Student: The target is the TrfB transcriptional repressor protein domain-containing protein from Ideonella sakaiensis.

Target sequence: MTPEQFEALASLARLQATAESVRMVMVDGLSQVEAGERTGKSKQAVYRDVRKARQVLALARQACGLPPDSAA

Starting nanobody, numbered sequentially: QVQLVESGGGLVQPGGRLRLSCAASGFDFDGSELQWYRQSPGTERELVAAIDSGGDPLDYGDSVKGRFTISRDNAKTTVYLEMNSLKPEDTATYYCSADRGMYMYWGRGTQVTVSS

Folding the sequences together gives this model.
Amino acid sequence: MTPEQFEALASLARLQATAESVRMVMVDGLSQVEAGERTGKSKQAVYRDVRKARQVLALARQACGLPPDSAA
Amino acid sequence: QVQLVESGGGLVQPGGRLRLSCAASGFDFDGSELQWYRQSPGTERELVAAIDSGGDPLDYGDSVKGRFTISRDNAKTTVYLEMNSLKPEDTATYYCSADRGMYMYWGRGTQVTVSS
Repeated sequence: MTPEQFEALASLARLQATAESVRMVMVDGLSQVEAGERTGKSKQAVYRDVRKARQVLALARQACGLPPDSAA
Repeated sequence: QVQLVESGGGLVQPGGRLRLSCAASGFDFDGSELQWYRQSPGTERELVAAIDSGGDPLDYGDSVKGRFTISRDNAKTTVYLEMNSLKPEDTATYYCSADRGMYMYWGRGTQVTVSS
């Protein structure tokens, strides 16, 4: 996703302290391992933080009349 | 184009076991995280298991910990779910998924029914 899209998502999801690791994955394309290494978190913790952000994105799509997940 | 195709579902007795497979194509499987989700009618989809690109589990649902094992074979571009000690509450449609940027890709699902 673009940095601008991520800023909106981070506001909606109130990511605050988790925003850095989630941005590394969703914007910069790093793995959960790489993001965890750079932020001092386990890859499992990064995965859970990213998954929370994706849940907010799905709800936002639903609120706008869009599908909550993409078709393949 | 991205494809995820689940197989291995069926009818099984309580205490039984099944192995689900998900054949993937159309994306960089080796660099992707894969998940299994499940959904029963009238409920939301719930995470069952997730695995990183290196084959290490990232998460399991609390109700399946110790009974289910996620694994992957990058040479075959396939992710697996080994389900042991199956219970009636495990009855659901099981979906394979992959996270790609802003999108999650989903398979069509395979039905698992646990009943005496």

Tutor: All structures and binding effects here are model predictions, so experiments might show something different.

Student: What does swapping the nanobody's Asp52 to Gln in CDR2 do?

Tutor: Predicted affinity decreases. Asp52 forms a salt bridge with the target's Lys43, and the mutant has no reliable binding pose. Neutral glutamine probably cannot replace that charge pairing.

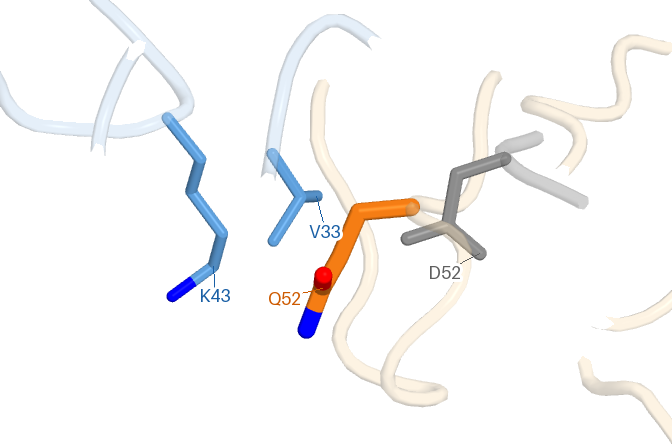
Asp52 to Gln near target Val33 and Lys43, with the old side chain gray, the new one orange and target residues blue. Here and below, any dashes link polar atoms that lie close in one sampled model; some don't hold up in repeat predictions, and the text doesn't count them.

Student: And Asp59 to Trp, also in CDR2?

Tutor: The predicted effect is negative. Asp59 rests against the target's Tyr47 and pairs with its Arg48. The mutant cannot be placed confidently, so either lost charge or added bulk could be responsible.

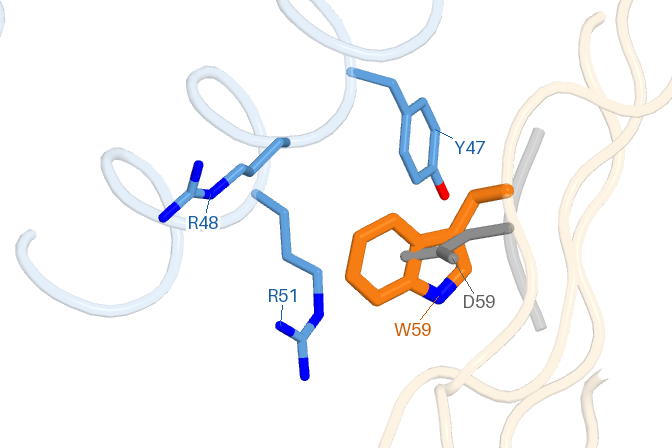
Asp59 to Trp near target Tyr47, Arg48 and Arg51.

Student: What about Glu33 to Thr in CDR1 with Met104 to Thr in CDR3?

Tutor: Predicted affinity increases greatly, making this the best design so far. Thr33 keeps glutamate's hydrogen bond to the target's Gln32 and adds contact with its Tyr47, while position 104 still only grazes the target. Nanobody Gln35 gains a hydrogen bond to Tyr47, and Met102 gains a backbone one to target Met26. Shorter side chains may let the surfaces fit more closely, but neither swap can be credited alone.

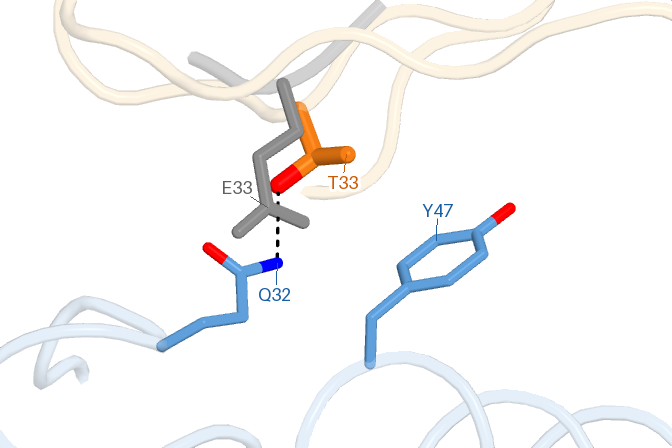
Glu33 to Thr beside target Gln32 and Tyr47.

Student: From there, what happens with Thr33 to Ala plus Asp99 to Asn in CDR3?

Tutor: Predicted affinity goes down. Ala33 loses the hydrogen bond to target Gln32 and the contact with Tyr47. Asn99 still lies against the target's Arg54 but lacks the charge for aspartate's salt bridge. Either loss could matter.

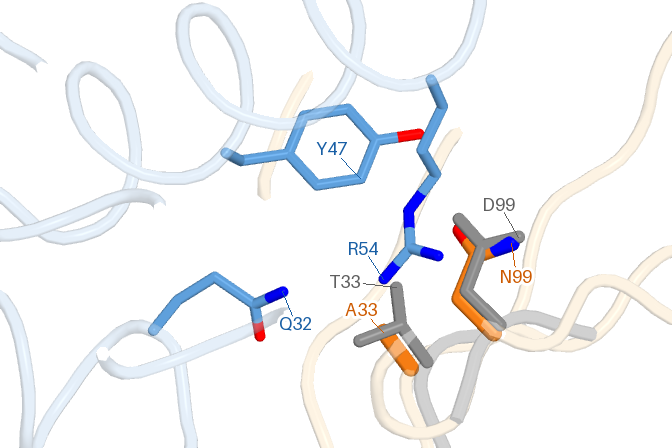
Thr33 to Ala and Asp99 to Asn with target Gln32, Tyr47 and Arg54.

Student: How does Gly101 to Met in CDR3 fare?

Tutor: The predicted effect is positive, and the swap is carried forward. The backbone keeps its hydrogen bond to target Arg54, while the new side chain settles against target Gly29. Flexible, nonpolar methionine seems to cover surface that glycine leaves open.

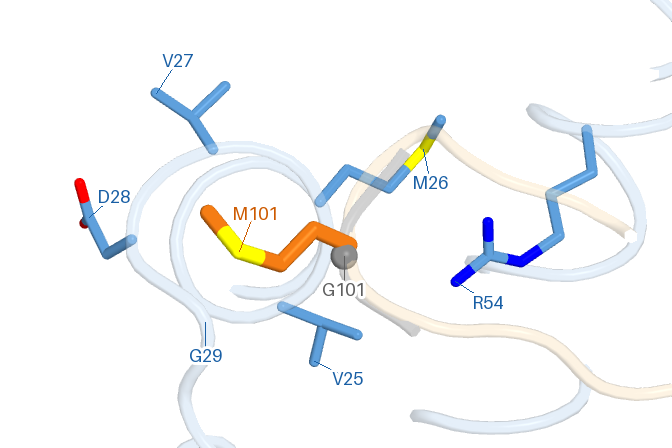
Gly101 to Met near target Met26, Gly29 and Arg54.

Student: And Leu58 to Arg in CDR2?

Tutor: Predicted affinity decreases sharply. Leu58 nestles against the target's Lys43 and Tyr47, whereas the mutant finds no dependable pose. A positive charge is plausibly unwelcome so close to lysine.

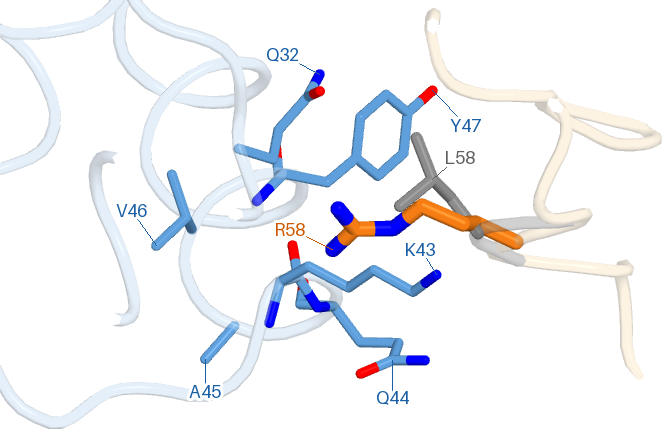
Leu58 to Arg, overlaid on the earlier design's pose, near target Lys43, Gln44 and Tyr47.

Student: What about Met102 to Ala with Tyr103 to Asp in CDR3?

Tutor: Predicted affinity increases, so this mutant becomes the best design so far. Ala102 retains the contact with target Met1 and the backbone hydrogen bond to Met26, suggesting that a long side chain is unnecessary. Asp103 touches target Ser70 as tyrosine does, but also hydrogen-bonds to it. That may help, though the swaps are not assessed separately.

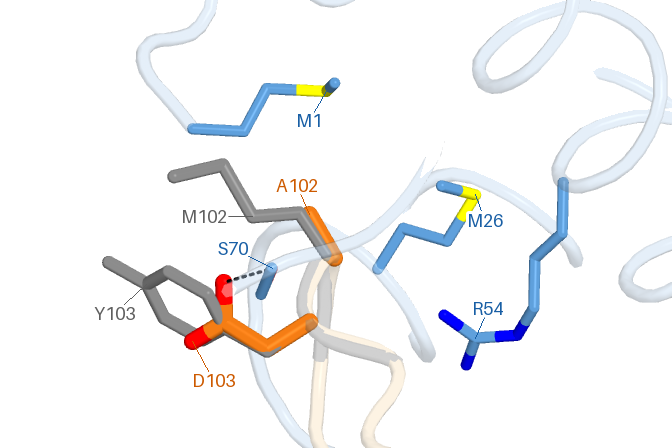
Met102 to Ala and Tyr103 to Asp with target Met1, Met26 and Ser70.

Student: What follows from Asp56 to Thr and Leu58 to Ile in CDR2?

Tutor: The predicted effect is strongly negative. Thr56 touches target Lys43 without aspartate's salt bridge, and nanobody Asp52 trades its own bridge for hydrogen bonds to target Ser31, Gln32 and Val33. Ile58 keeps leucine's contacts and also reaches target Gln32 and Gln44. These additions apparently cannot make up for the lost charge pairing.

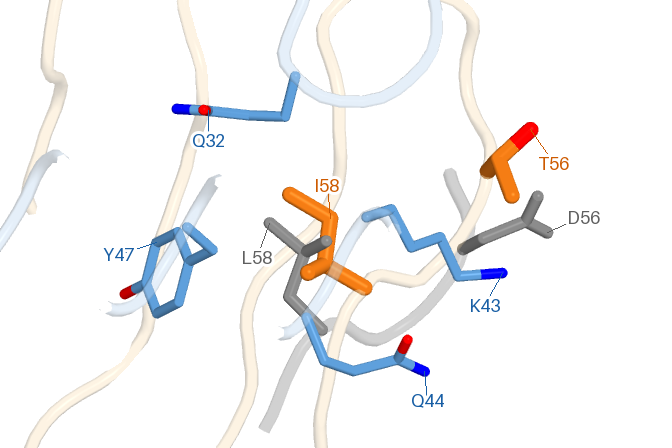
Asp56 to Thr and Leu58 to Ile among target Gln32, Lys43, Gln44 and Tyr47.

Student: What does Thr33 to Ala do by itself?

Tutor: It decreases predicted affinity. Alanine has no hydroxyl to bond with target Gln32 and only brushes Tyr47, which also loses contact with the nanobody's Leu47. Threonine therefore appears to contribute on its own.

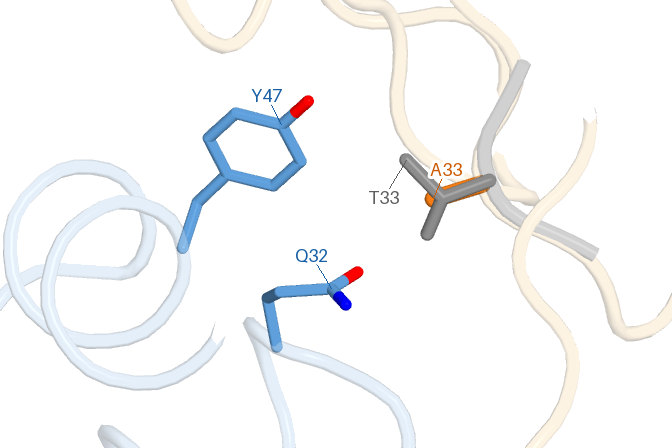
Thr33 to Ala beside target Gln32 and Tyr47.

Student: And Thr33 to Leu with Asp52 to Trp?

Tutor: There is a large decrease in predicted affinity. Leu33 still meets target Tyr47 but loses the Gln32 hydrogen bond, and Trp52 leans on target Val33 instead of pairing with Lys43. Nanobody Gln35 also loses its bond to Tyr47. Despite new CDR3 contacts, hydrophobic bulk seems a poor substitute for these polar interactions.

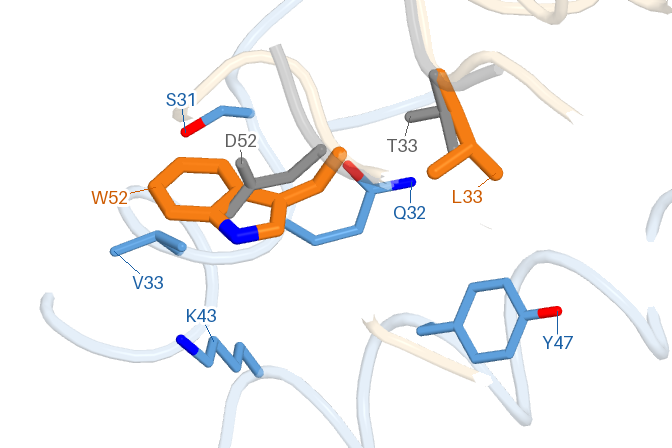
Thr33 to Leu and Asp52 to Trp near target Gln32, Val33, Lys43 and Tyr47.

Student: How about Asp52 to Ser with Thr104 to Ser?

Tutor: This mutant has a negative predicted effect. Ser104 preserves and adds to the backbone hydrogen bonding that Thr104 now has with target Ser70. However, Ser52 cannot form a salt bridge with target Lys43, and nanobody Asp56 loses its bridge too, which looks the likelier cause.

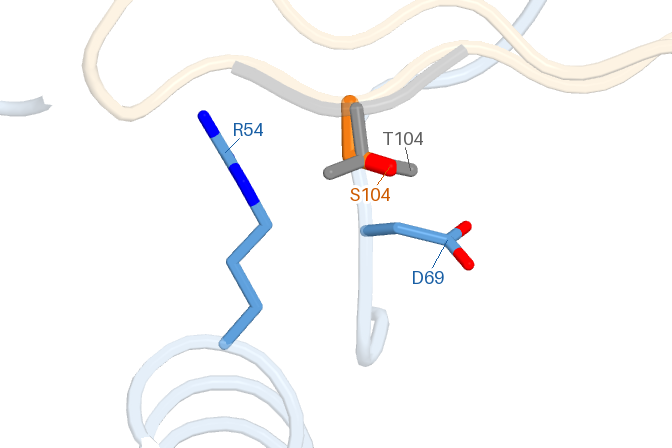
Thr104 to Ser near target Arg54 and Asp69.

Student: What about Arg100 to Tyr and Ala102 to Ile in CDR3?

Tutor: Predicted affinity falls. Arg100 hydrogen-bonds to the backbone of target Gly29, while tyrosine merely skims target Arg54. Ile102 touches the target's Met1 and Met26 but gives up the backbone bond to Met26. Either missing bond could contribute.

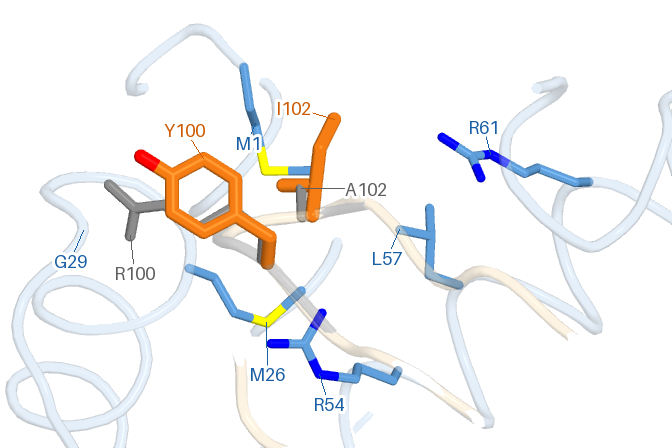
Arg100 to Tyr and Ala102 to Ile with target Met1, Met26, Gly29 and Arg54.

Student: And Ser53 to Tyr in CDR2 with Thr104 to Asn?

Tutor: The predicted effect is very negative. Ser53 hardly reaches target Ser31 and Tyr53 makes no lasting contact, so that position explains little. Asn104 loses the backbone bond to target Ser70. Hydrogen bonds from nanobody Gln35, Arg100 and Ala102 vanish too, suggesting a wider disturbance.

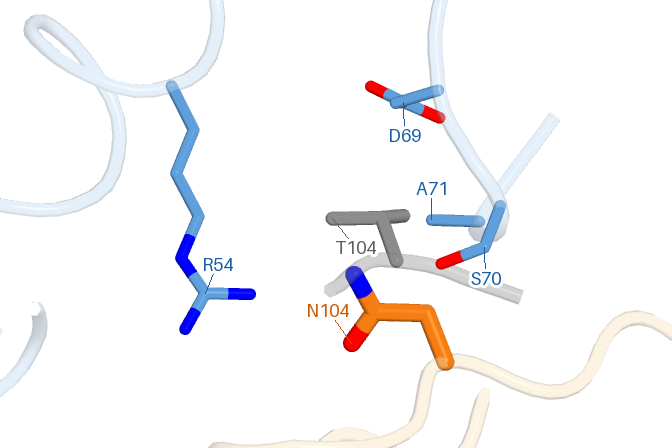
Thr104 to Asn near target Arg54, Asp69 and Ser70.

Student: What if Ala102 to Ile comes with Thr104 to Leu?

Tutor: Predicted affinity drops steeply. Ile102 gains a backbone hydrogen bond to target Arg54 but loses the one to Met26, and Leu104 loses the one to target Ser70. Nanobody Arg100 also lets go of target Gly29. The larger side chains may shift CDR3 out of alignment.

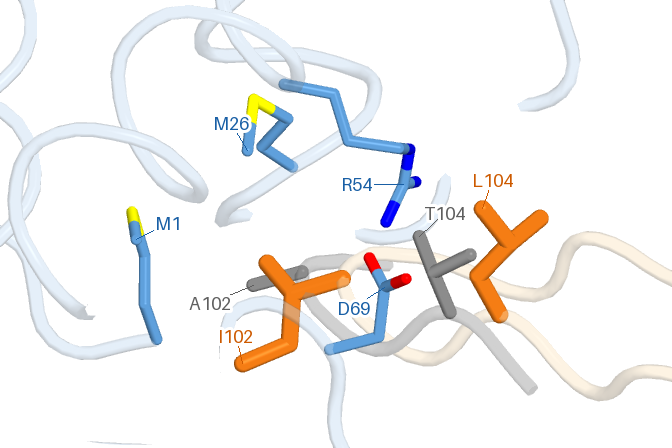
Ala102 to Ile and Thr104 to Leu with target Met1, Met26, Arg54 and Asp69.

Student: How does Thr33 to Leu fare alongside Ala50 to Leu in CDR2?

Tutor: Together they greatly decrease predicted affinity. Both positions still touch target Tyr47, but the hydrogen bond to Gln32 disappears. Nanobody Gln35 loses its bond to Tyr47, and framework Tyr37 its bond to target Arg51. Crowding around Tyr47 may outweigh the contacts CDR3 gains.

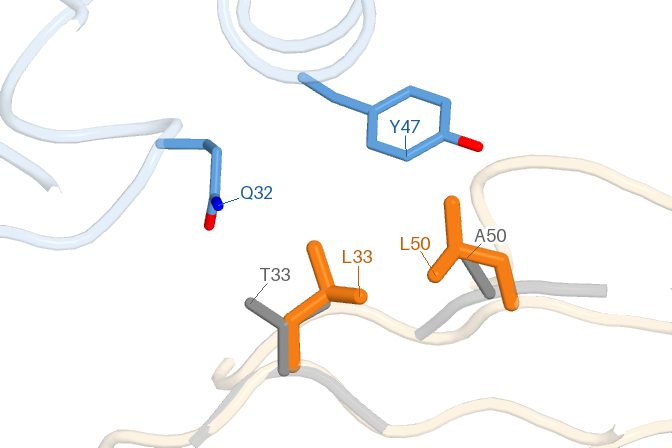
Thr33 to Leu and Ala50 to Leu beside target Gln32 and Tyr47.

Student: And Asp56 to Glu with Thr104 to Ile?

Tutor: The predicted effect is negative. Glu56 keeps the charge yet loses the salt bridge to target Lys43, so length probably matters too. Ile104 exchanges the backbone bond to target Ser70 for contact with Asp69, another possible cost.

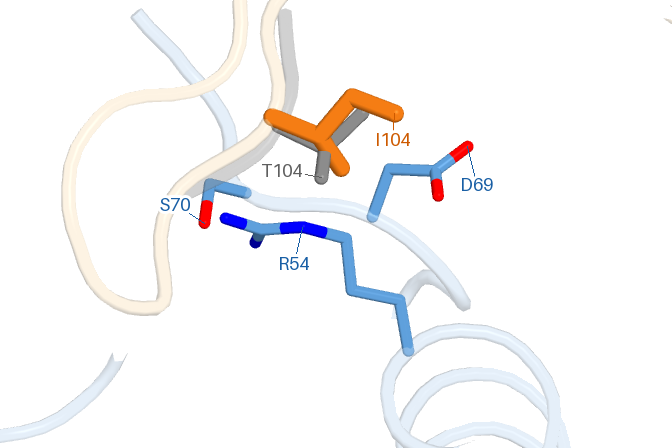
Thr104 to Ile near target Arg54, Asp69 and Ser70.

Student: What about Ala50 to Ser with Asp52 to Thr?

Tutor: Predicted affinity decreases substantially. Ala50 sits against target Tyr47 and Asp52 pairs with Lys43, but the mutant has no trustworthy pose to compare. Removing the charge and making a nonpolar contact polar may both hurt.

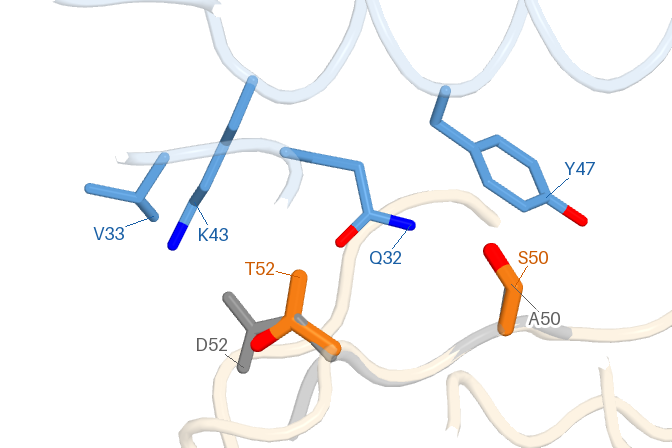
Ala50 to Ser and Asp52 to Thr, overlaid on the earlier design's pose, near target Lys43 and Tyr47.

Student: Which design is best overall?

Tutor: The one combining Glu33 to Thr, Gly101 to Met, Met102 to Ala, Tyr103 to Asp and Met104 to Thr. Its predicted affinity is far above the starting nanobody's, and its interface is modelled with confidence.

Final sequence: QVQLVESGGGLVQPGGRLRLSCAASGFDFDGSTLQWYRQSPGTERELVAAIDSGGDPLDYGDSVKGRFTISRDNAKTTVYLEMNSLKPEDTATYYCSADRMADTYWGRGTQVTVSS

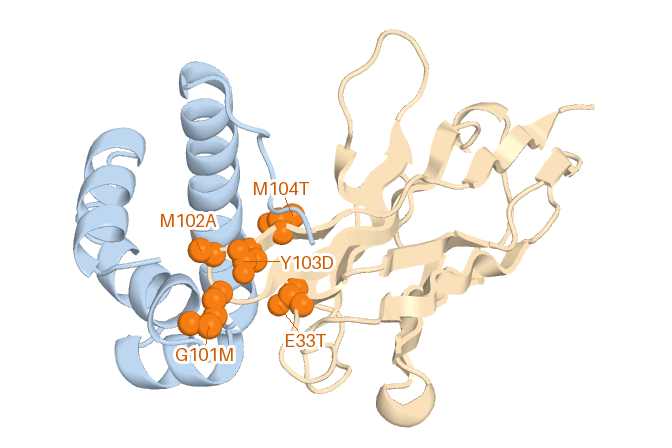
The whole final complex, with the target pale blue, the nanobody pale orange and side chains that differ from the start as orange spheres.

Student: So what does this target want from a binder?

Tutor: The predictions favor acidic side chains facing its basic ones: nanobody Asp52 and Asp56 at target Lys43, and probably Asp99 at Arg54. Around target Tyr47, they favor a compact hydrogen-bonding Thr33 that also reaches Gln32, supported by the nanobody's polar Gln35, small Ala50, nonpolar Leu58 and Asp59.

In CDR3, they favor Met101 against target Gly29, a small residue at 102 that preserves backbone bonding to target Met26, and polar Asp103 and Thr104 along target Ser70. Much of this rests on paired swaps, but the predictions argue against neutralizing the CDR2 aspartates, placing a positive charge at 58, trimming Thr33 to alanine, or adding bulk at 33, 50, 102 and 104.